# Nanobody changes against a STAS/SEC14 domain-containing protein

The target is a STAS/SEC14 domain-containing protein: MIDPYFKLTVDEPQKLVTMRFKGAQSSQYYTERIINAYGLIDRPWLYRRLMDYRNCETSMSFPDVERMAVYWADLTRGQNSLHYVAILATDALTRARTSTYSHLFPNQDIHTFTELHDALDWLLAMPVSQASQV

The starting nanobody, numbered sequentially rather than by an antibody scheme: QVQLQESGGGLVQAGGSLRLSCAASAAIFRFFDMGWYRQAPGKERAAAAAASPGGRARAADSVKGRFTISRDNAKNTVYLQMNSLKPEDTAVYYCAAIFNGDPEDEYWGQGTQVTVSS

All structures and binding effects here are predicted by computation, not measured at the bench.

## The leucine patch and the Arg20 region

The first mutant combines Phe31Ile in the binder's CDR1 with Asn100Ser and Asp102Ser in CDR3. Phe31 lies against target Gln14 and a patch formed by Leu16, Leu120 and Leu124. Asn100 makes a backbone hydrogen bond with target Lys7, and Asp102 forms salt bridges with Lys7 and Arg20. In silico, the mutant greatly underperforms the starting design, which remains the incumbent. No reliable pose emerges, perhaps because aromatic packing and charge pairing are removed together.

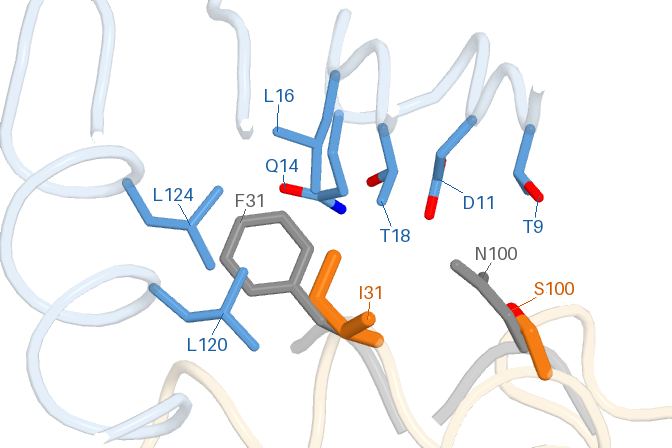
Phe31Ile and Asn100Ser, with old side chains gray, new ones orange and target residues, including Thr9, Leu16 and Leu120, blue. Only one of the repeated predictions is pictured each time, with dashes for its possible hydrogen bonds; some don't hold up in repeat predictions, and the text doesn't count them.

Asp105Met replaces a CDR3 carboxylate that pairs with target Arg20 and Arg54, touches Leu116 and sits near Asp52. Predicted binding is far worse, with no dependable placement. Methionine cannot form salt bridges, so the arginine pairing probably outweighs any repulsion from target Asp52.

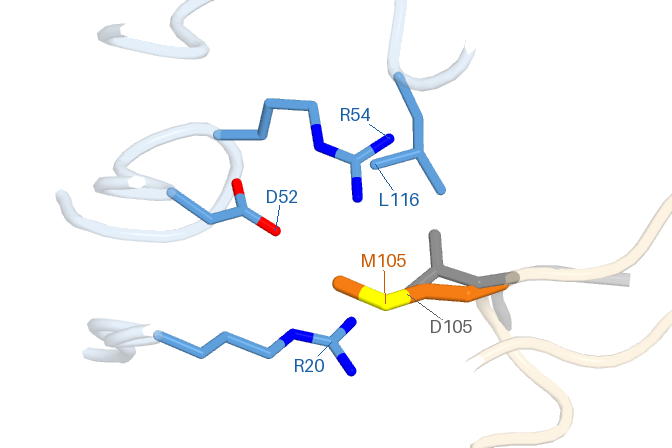
Asp105Met beside target Arg20, Asp52, Arg54 and Leu116.

Ala26Met, Ala27Glu and Arg30Thr all fall in CDR1. Ala26 grazes target Leu124, Ala27 rests on Leu120 and Asp121, and Arg30 hydrogen-bonds to Gln14. This mutant underperforms in silico, and its position is uncertain. A glutamate beside target Asp121 may be repelled, though the changes cannot be separated.

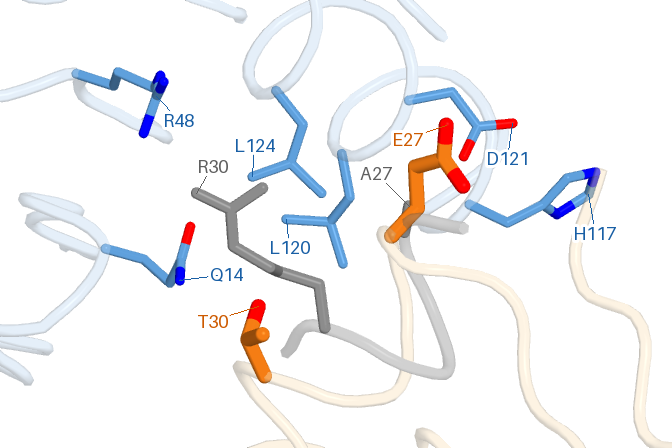
Ala27Glu and Arg30Thr near target Gln14, Leu120 and Asp121.

Phe32Val, Glu104Met and Tyr107Thr come next. Phe32 touches target Leu120, Glu104 pairs with Arg20 and Lys22, and Tyr107 packs against and hydrogen-bonds to His117. The combination is predicted to bind much worse and finds no convincing pose. Losing two rings and a charge plausibly weakens several sites at once.

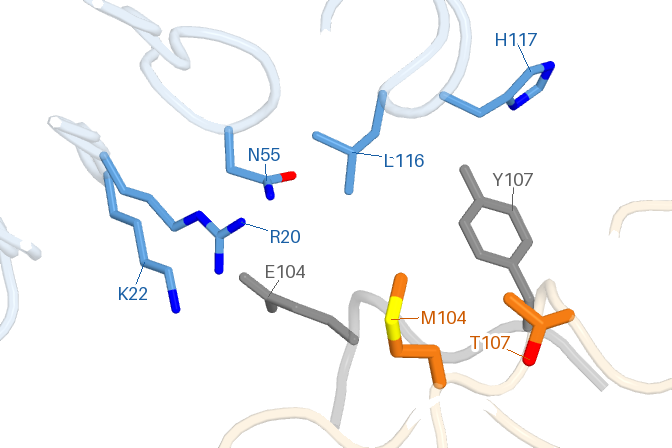
Glu104Met and Tyr107Thr, laid onto the incumbent's pose, near target Arg20, Lys22 and His117.

Phe31Tyr and Phe32Glu alter the CDR1 rings on the target's leucines, while Asp105Lys alters the partner of its Arg20 and Arg54. The mutant underperforms heavily in silico, leaving its contacts undefined. A carboxylate against leucine and a lysine facing arginines are both likely liabilities.

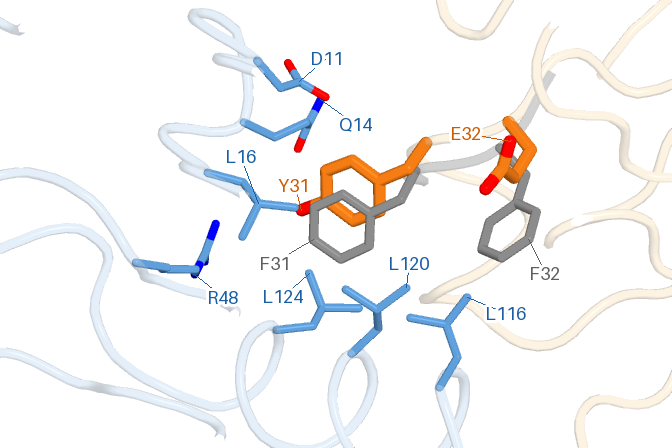
Phe31Tyr and Phe32Glu, laid onto the incumbent's pose, by target Leu16, Leu120 and Leu124.

Phe99Tyr, Asn100Gly and Glu104Asp act within CDR3. Phe99 nestles among target Leu16, Leu50, Leu116 and Leu120; Asn100 meets Lys7 and Thr9; Glu104 reaches Arg20 and Lys22. Binding is predicted to be far worse, and no pose can be trusted. Burying a hydroxyl among leucines could be costly, as could loosening the loop or shortening the acid.

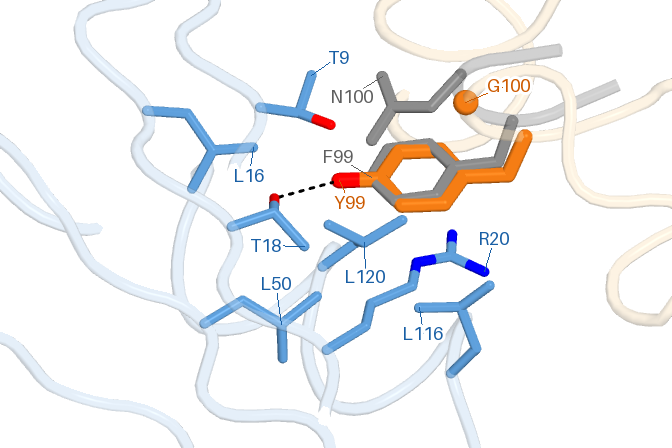
Phe99Tyr and Asn100Gly with target Thr9, Leu16, Leu50 and Leu116.

Arg30Lys, Phe31Leu and Asn100Asp change residues that meet target Gln14, the leucine patch and Lys7, respectively. Predicted binding is about level, so the incumbent stays. Lys30 keeps its packing but loses the hydrogen bond to target Gln14, Leu31 still covers the patch, and binder Phe99 loses contact with Leu16. Asp100 gains salt bridges with target Lys7 and Arg20 and a hydrogen bond to Thr9. Gains and losses may cancel.

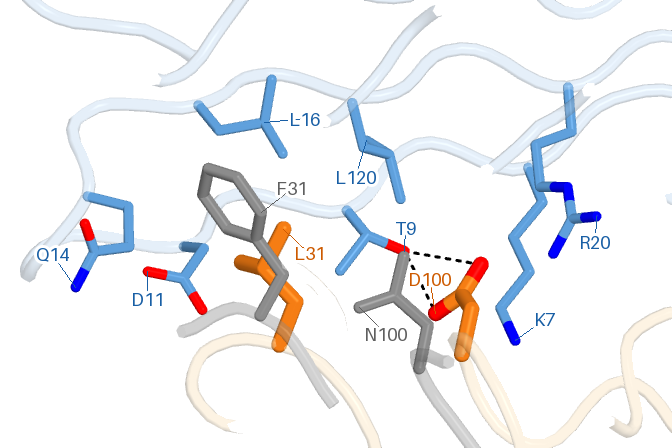
Phe31Leu and Asn100Asp with target Lys7, Thr9, Leu16 and Arg20.

Phe31Tyr and Phe99Tyr add hydroxyls to two rings on the leucine patch, and Glu104Gly removes the partner of target Arg20 and Lys22. In silico this underperforms by a wide margin, with no well-defined complex. The patch may offer hydroxyls little to replace the water they shed, but the missing acid could also matter.

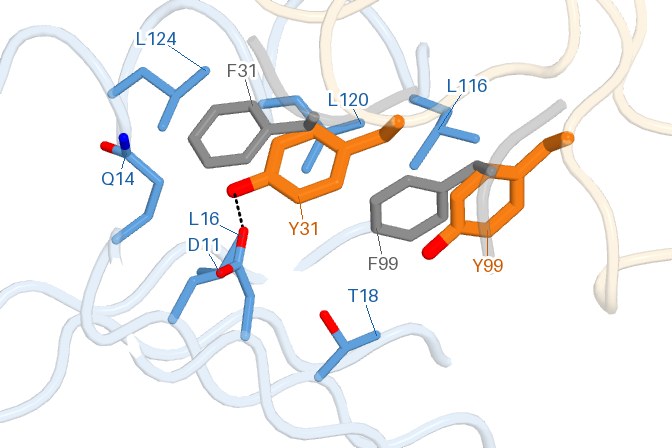
Phe31Tyr and Phe99Tyr against target Leu16, Leu116, Leu120 and Leu124.

Phe31Trp, Phe32Pro and Asp105Leu revisit the leucine-facing CDR1 rings and the acid at target Arg20 and Arg54. The mutant is predicted to bind far worse and cannot be placed reliably. Losing Asp105 may suffice, judging from the methionine mutant, although proline could also distort CDR1.

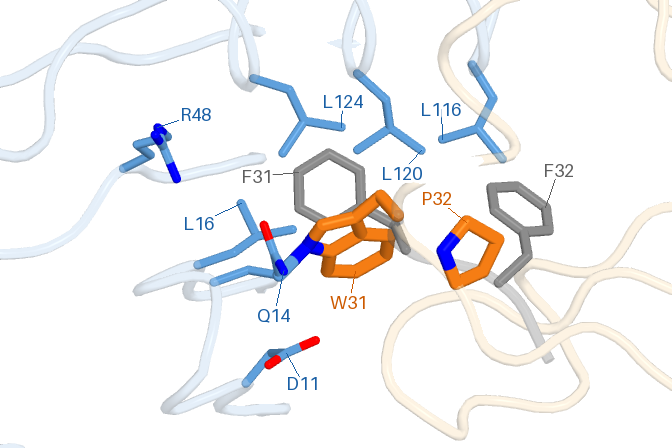
Phe31Trp and Phe32Pro near target Gln14, Leu16 and Leu120.

## The strand face around Thr9, Thr18 and Arg20

Asn100Gln adds one methylene to the residue that touches target Thr9 and shares a backbone hydrogen bond with Lys7. It outperforms the starting design in silico and becomes the incumbent. Gln100 gives up that bond, packs against target Thr9 and Thr18, and hydrogen-bonds to Thr18. The extra length apparently brings the amide within reach of another strand.

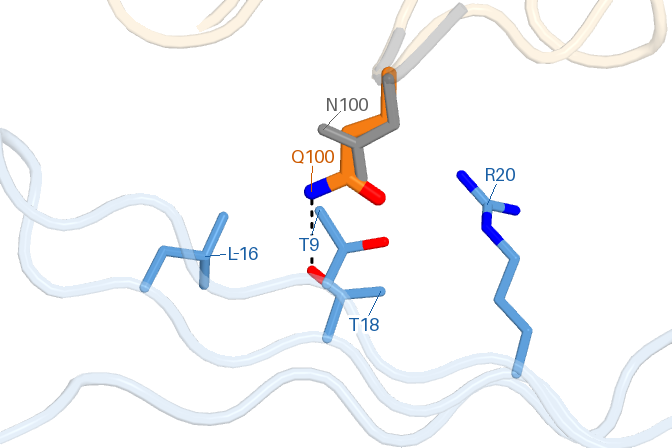
Asn100Gln beside target Thr9, Leu16, Thr18 and Arg20.

On this background, Phe31Tyr and Phe99Tyr alter the rings on the leucine patch, and Gln100Gly removes the amide at target Thr18. Predicted binding is much worse, with no credible pose. Every mutant carrying either tyrosine has fared poorly, which fits a preference for nonpolar rings, though neither is tested alone.

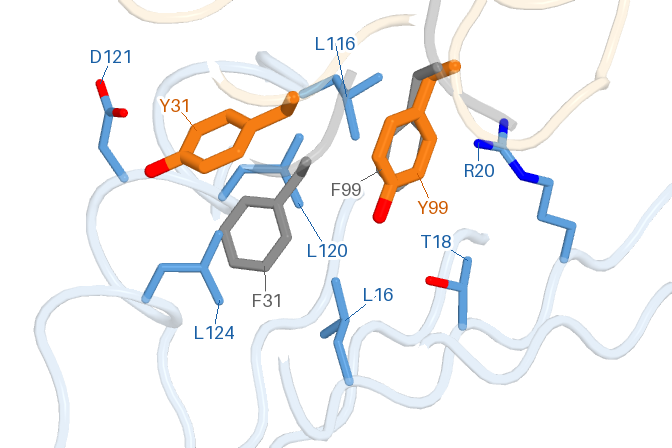
Phe99Tyr and Phe31Tyr with target Leu16, Thr18, Leu116 and Leu120.

Asp102Tyr replaces an acid whose only salt bridge in the incumbent is with target Arg20. The mutant performs about the same in silico and is not kept. Tyr102 still lies against that arginine, so packing by the ring may make up for the lost charge pair.

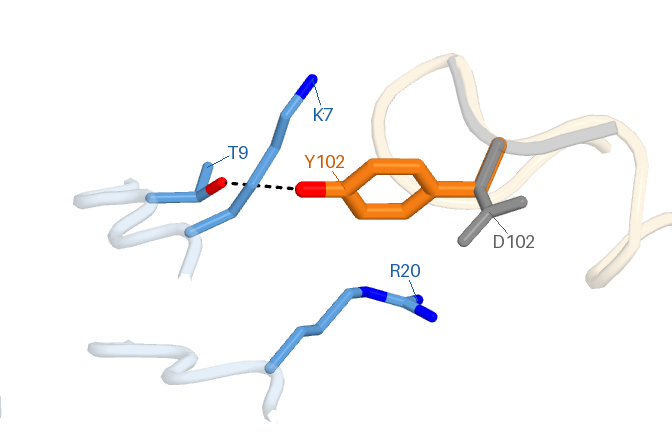
Asp102Tyr near target Lys7, Thr9 and Arg20.

Phe31Leu, Asp102Tyr and Asp105Leu change a ring on the leucine patch and two acids paired with target Arg20. Together they underperform sharply in silico, and the binding geometry is unresolved. Leu31 and Tyr102 have each appeared in mutants that held level, so suspicion falls on losing Asp105.

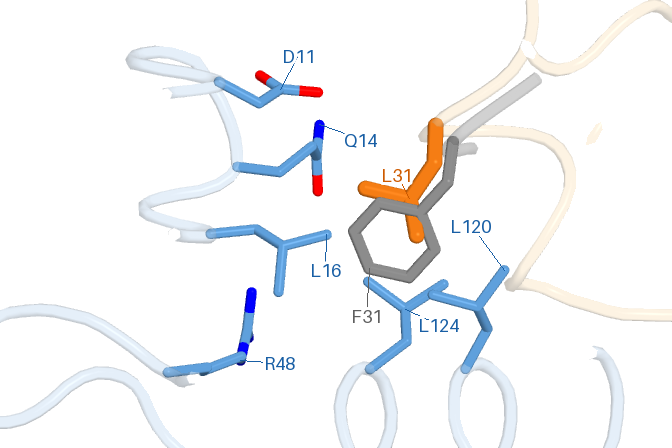
Phe31Leu among target Gln14, Leu16, Leu120 and Leu124.

Phe99Leu shrinks the side chain among the target's leucines, Asp102Thr removes a partner of Arg20, and Asp105Glu lengthens the acid spanning Arg20 and Arg54. This mutant is predicted to bind far worse and lacks a trustworthy pose. Position 105 may need aspartate's geometry as well as its charge, or Leu99 may underfill the patch.

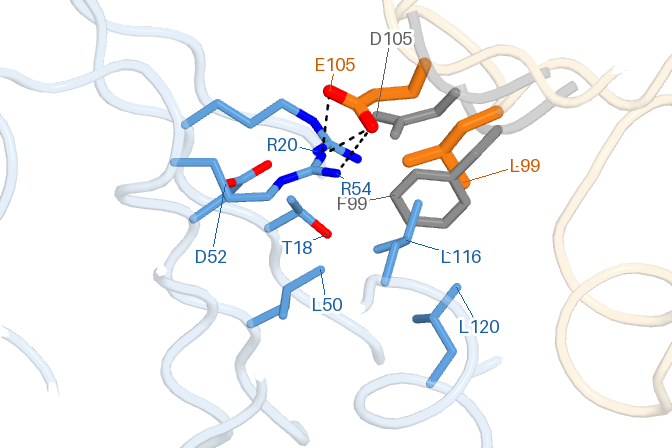
Asp105Glu and Phe99Leu with target Arg20, Leu50, Arg54 and Leu116.

## CDR3 and residues outside the contact surface

Arg56Thr in CDR2 and Glu106Arg in CDR3 change residues with no persistent target contact, while Asp102Tyr again replaces an acid at target Arg20. The mutant is predicted to bind better, and all three changes pass into the incumbent. Tyr102 rests on target Arg20, binder Phe99 no longer does, and neither Thr56 nor Arg106 steadily engages the target. Since Asp102Tyr alone is neutral, the other changes presumably contribute, but the contacts do not show how.

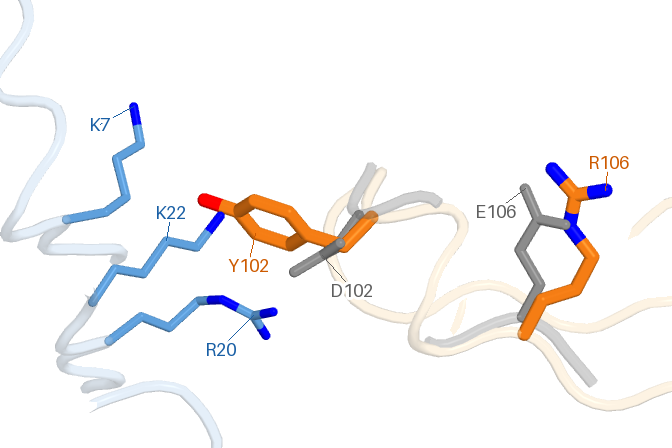
Asp102Tyr and Glu106Arg with target Lys7, Arg20 and Lys22.

Arg58Lys in CDR2 and Ile98Asp in CDR3 also alter residues without lasting target contacts, and Phe99Trp enlarges the ring among target Leu16, Leu50, Leu116 and Leu120. This mutant outperforms the incumbent in silico and replaces it. Trp99 keeps all those leucines except Leu16, while Lys58 and Asp98 make no consistent contact. The indole may fill the hydrophobic surface better, but its contribution is not isolated.

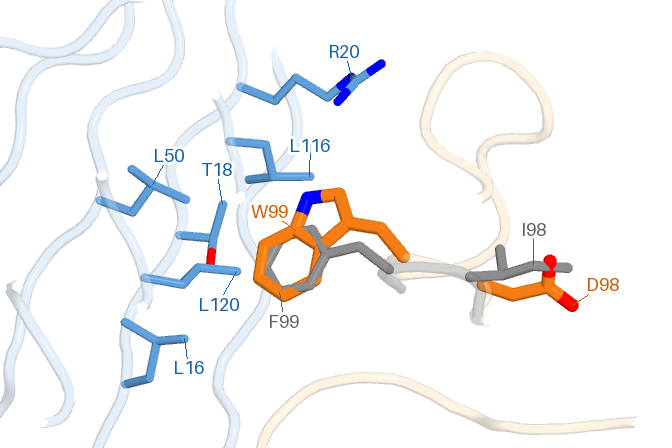
Phe99Trp and Ile98Asp with target Leu16, Leu50, Leu116 and Leu120.

## The interface as a whole

The best design carries Arg56Thr, Arg58Lys, Ile98Asp, Phe99Trp, Asn100Gln, Asp102Tyr and Glu106Arg. It is predicted to bind far better than the start, and its interface is modelled with confidence.

Its sequence: QVQLQESGGGLVQAGGSLRLSCAASAAIFRFFDMGWYRQAPGKERAAAAAASPGGTAKAADSVKGRFTISRDNAKNTVYLQMNSLKPEDTAVYYCAADWQGYPEDRYWGQGTQVTVSS

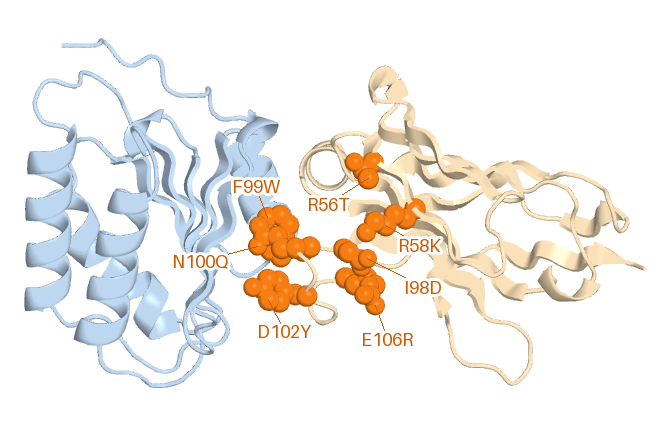
The final complex, with the target pale blue, the binder pale orange and side chains that differ from the start as orange spheres.

The predictions favor a binder that covers the target's leucine patch with large hydrophobic side chains: phenylalanines at 31 and 32, and tryptophan or phenylalanine at 99. Leucine at 31 is tolerated in one combination. The clearest preferences, each supported by a single change, are aspartate at 105, pairing with target Arg20 and Arg54, and glutamine at 100, reaching target Thr18. Position 102 accepts either aspartate or tyrosine against target Arg20.

Around these, the best design retains a small Ala27 by target Asp121, Arg30 at target Gln14, Glu104 at target Arg20 and Tyr107 at target His117, though none is tested individually. The predictions argue most directly against giving up Asp105. More tentatively, because the evidence comes from combined changes, they disfavor tyrosine at 31 or 99, glutamate at 27 or 32, proline at 32, and glycine at 100 or 104.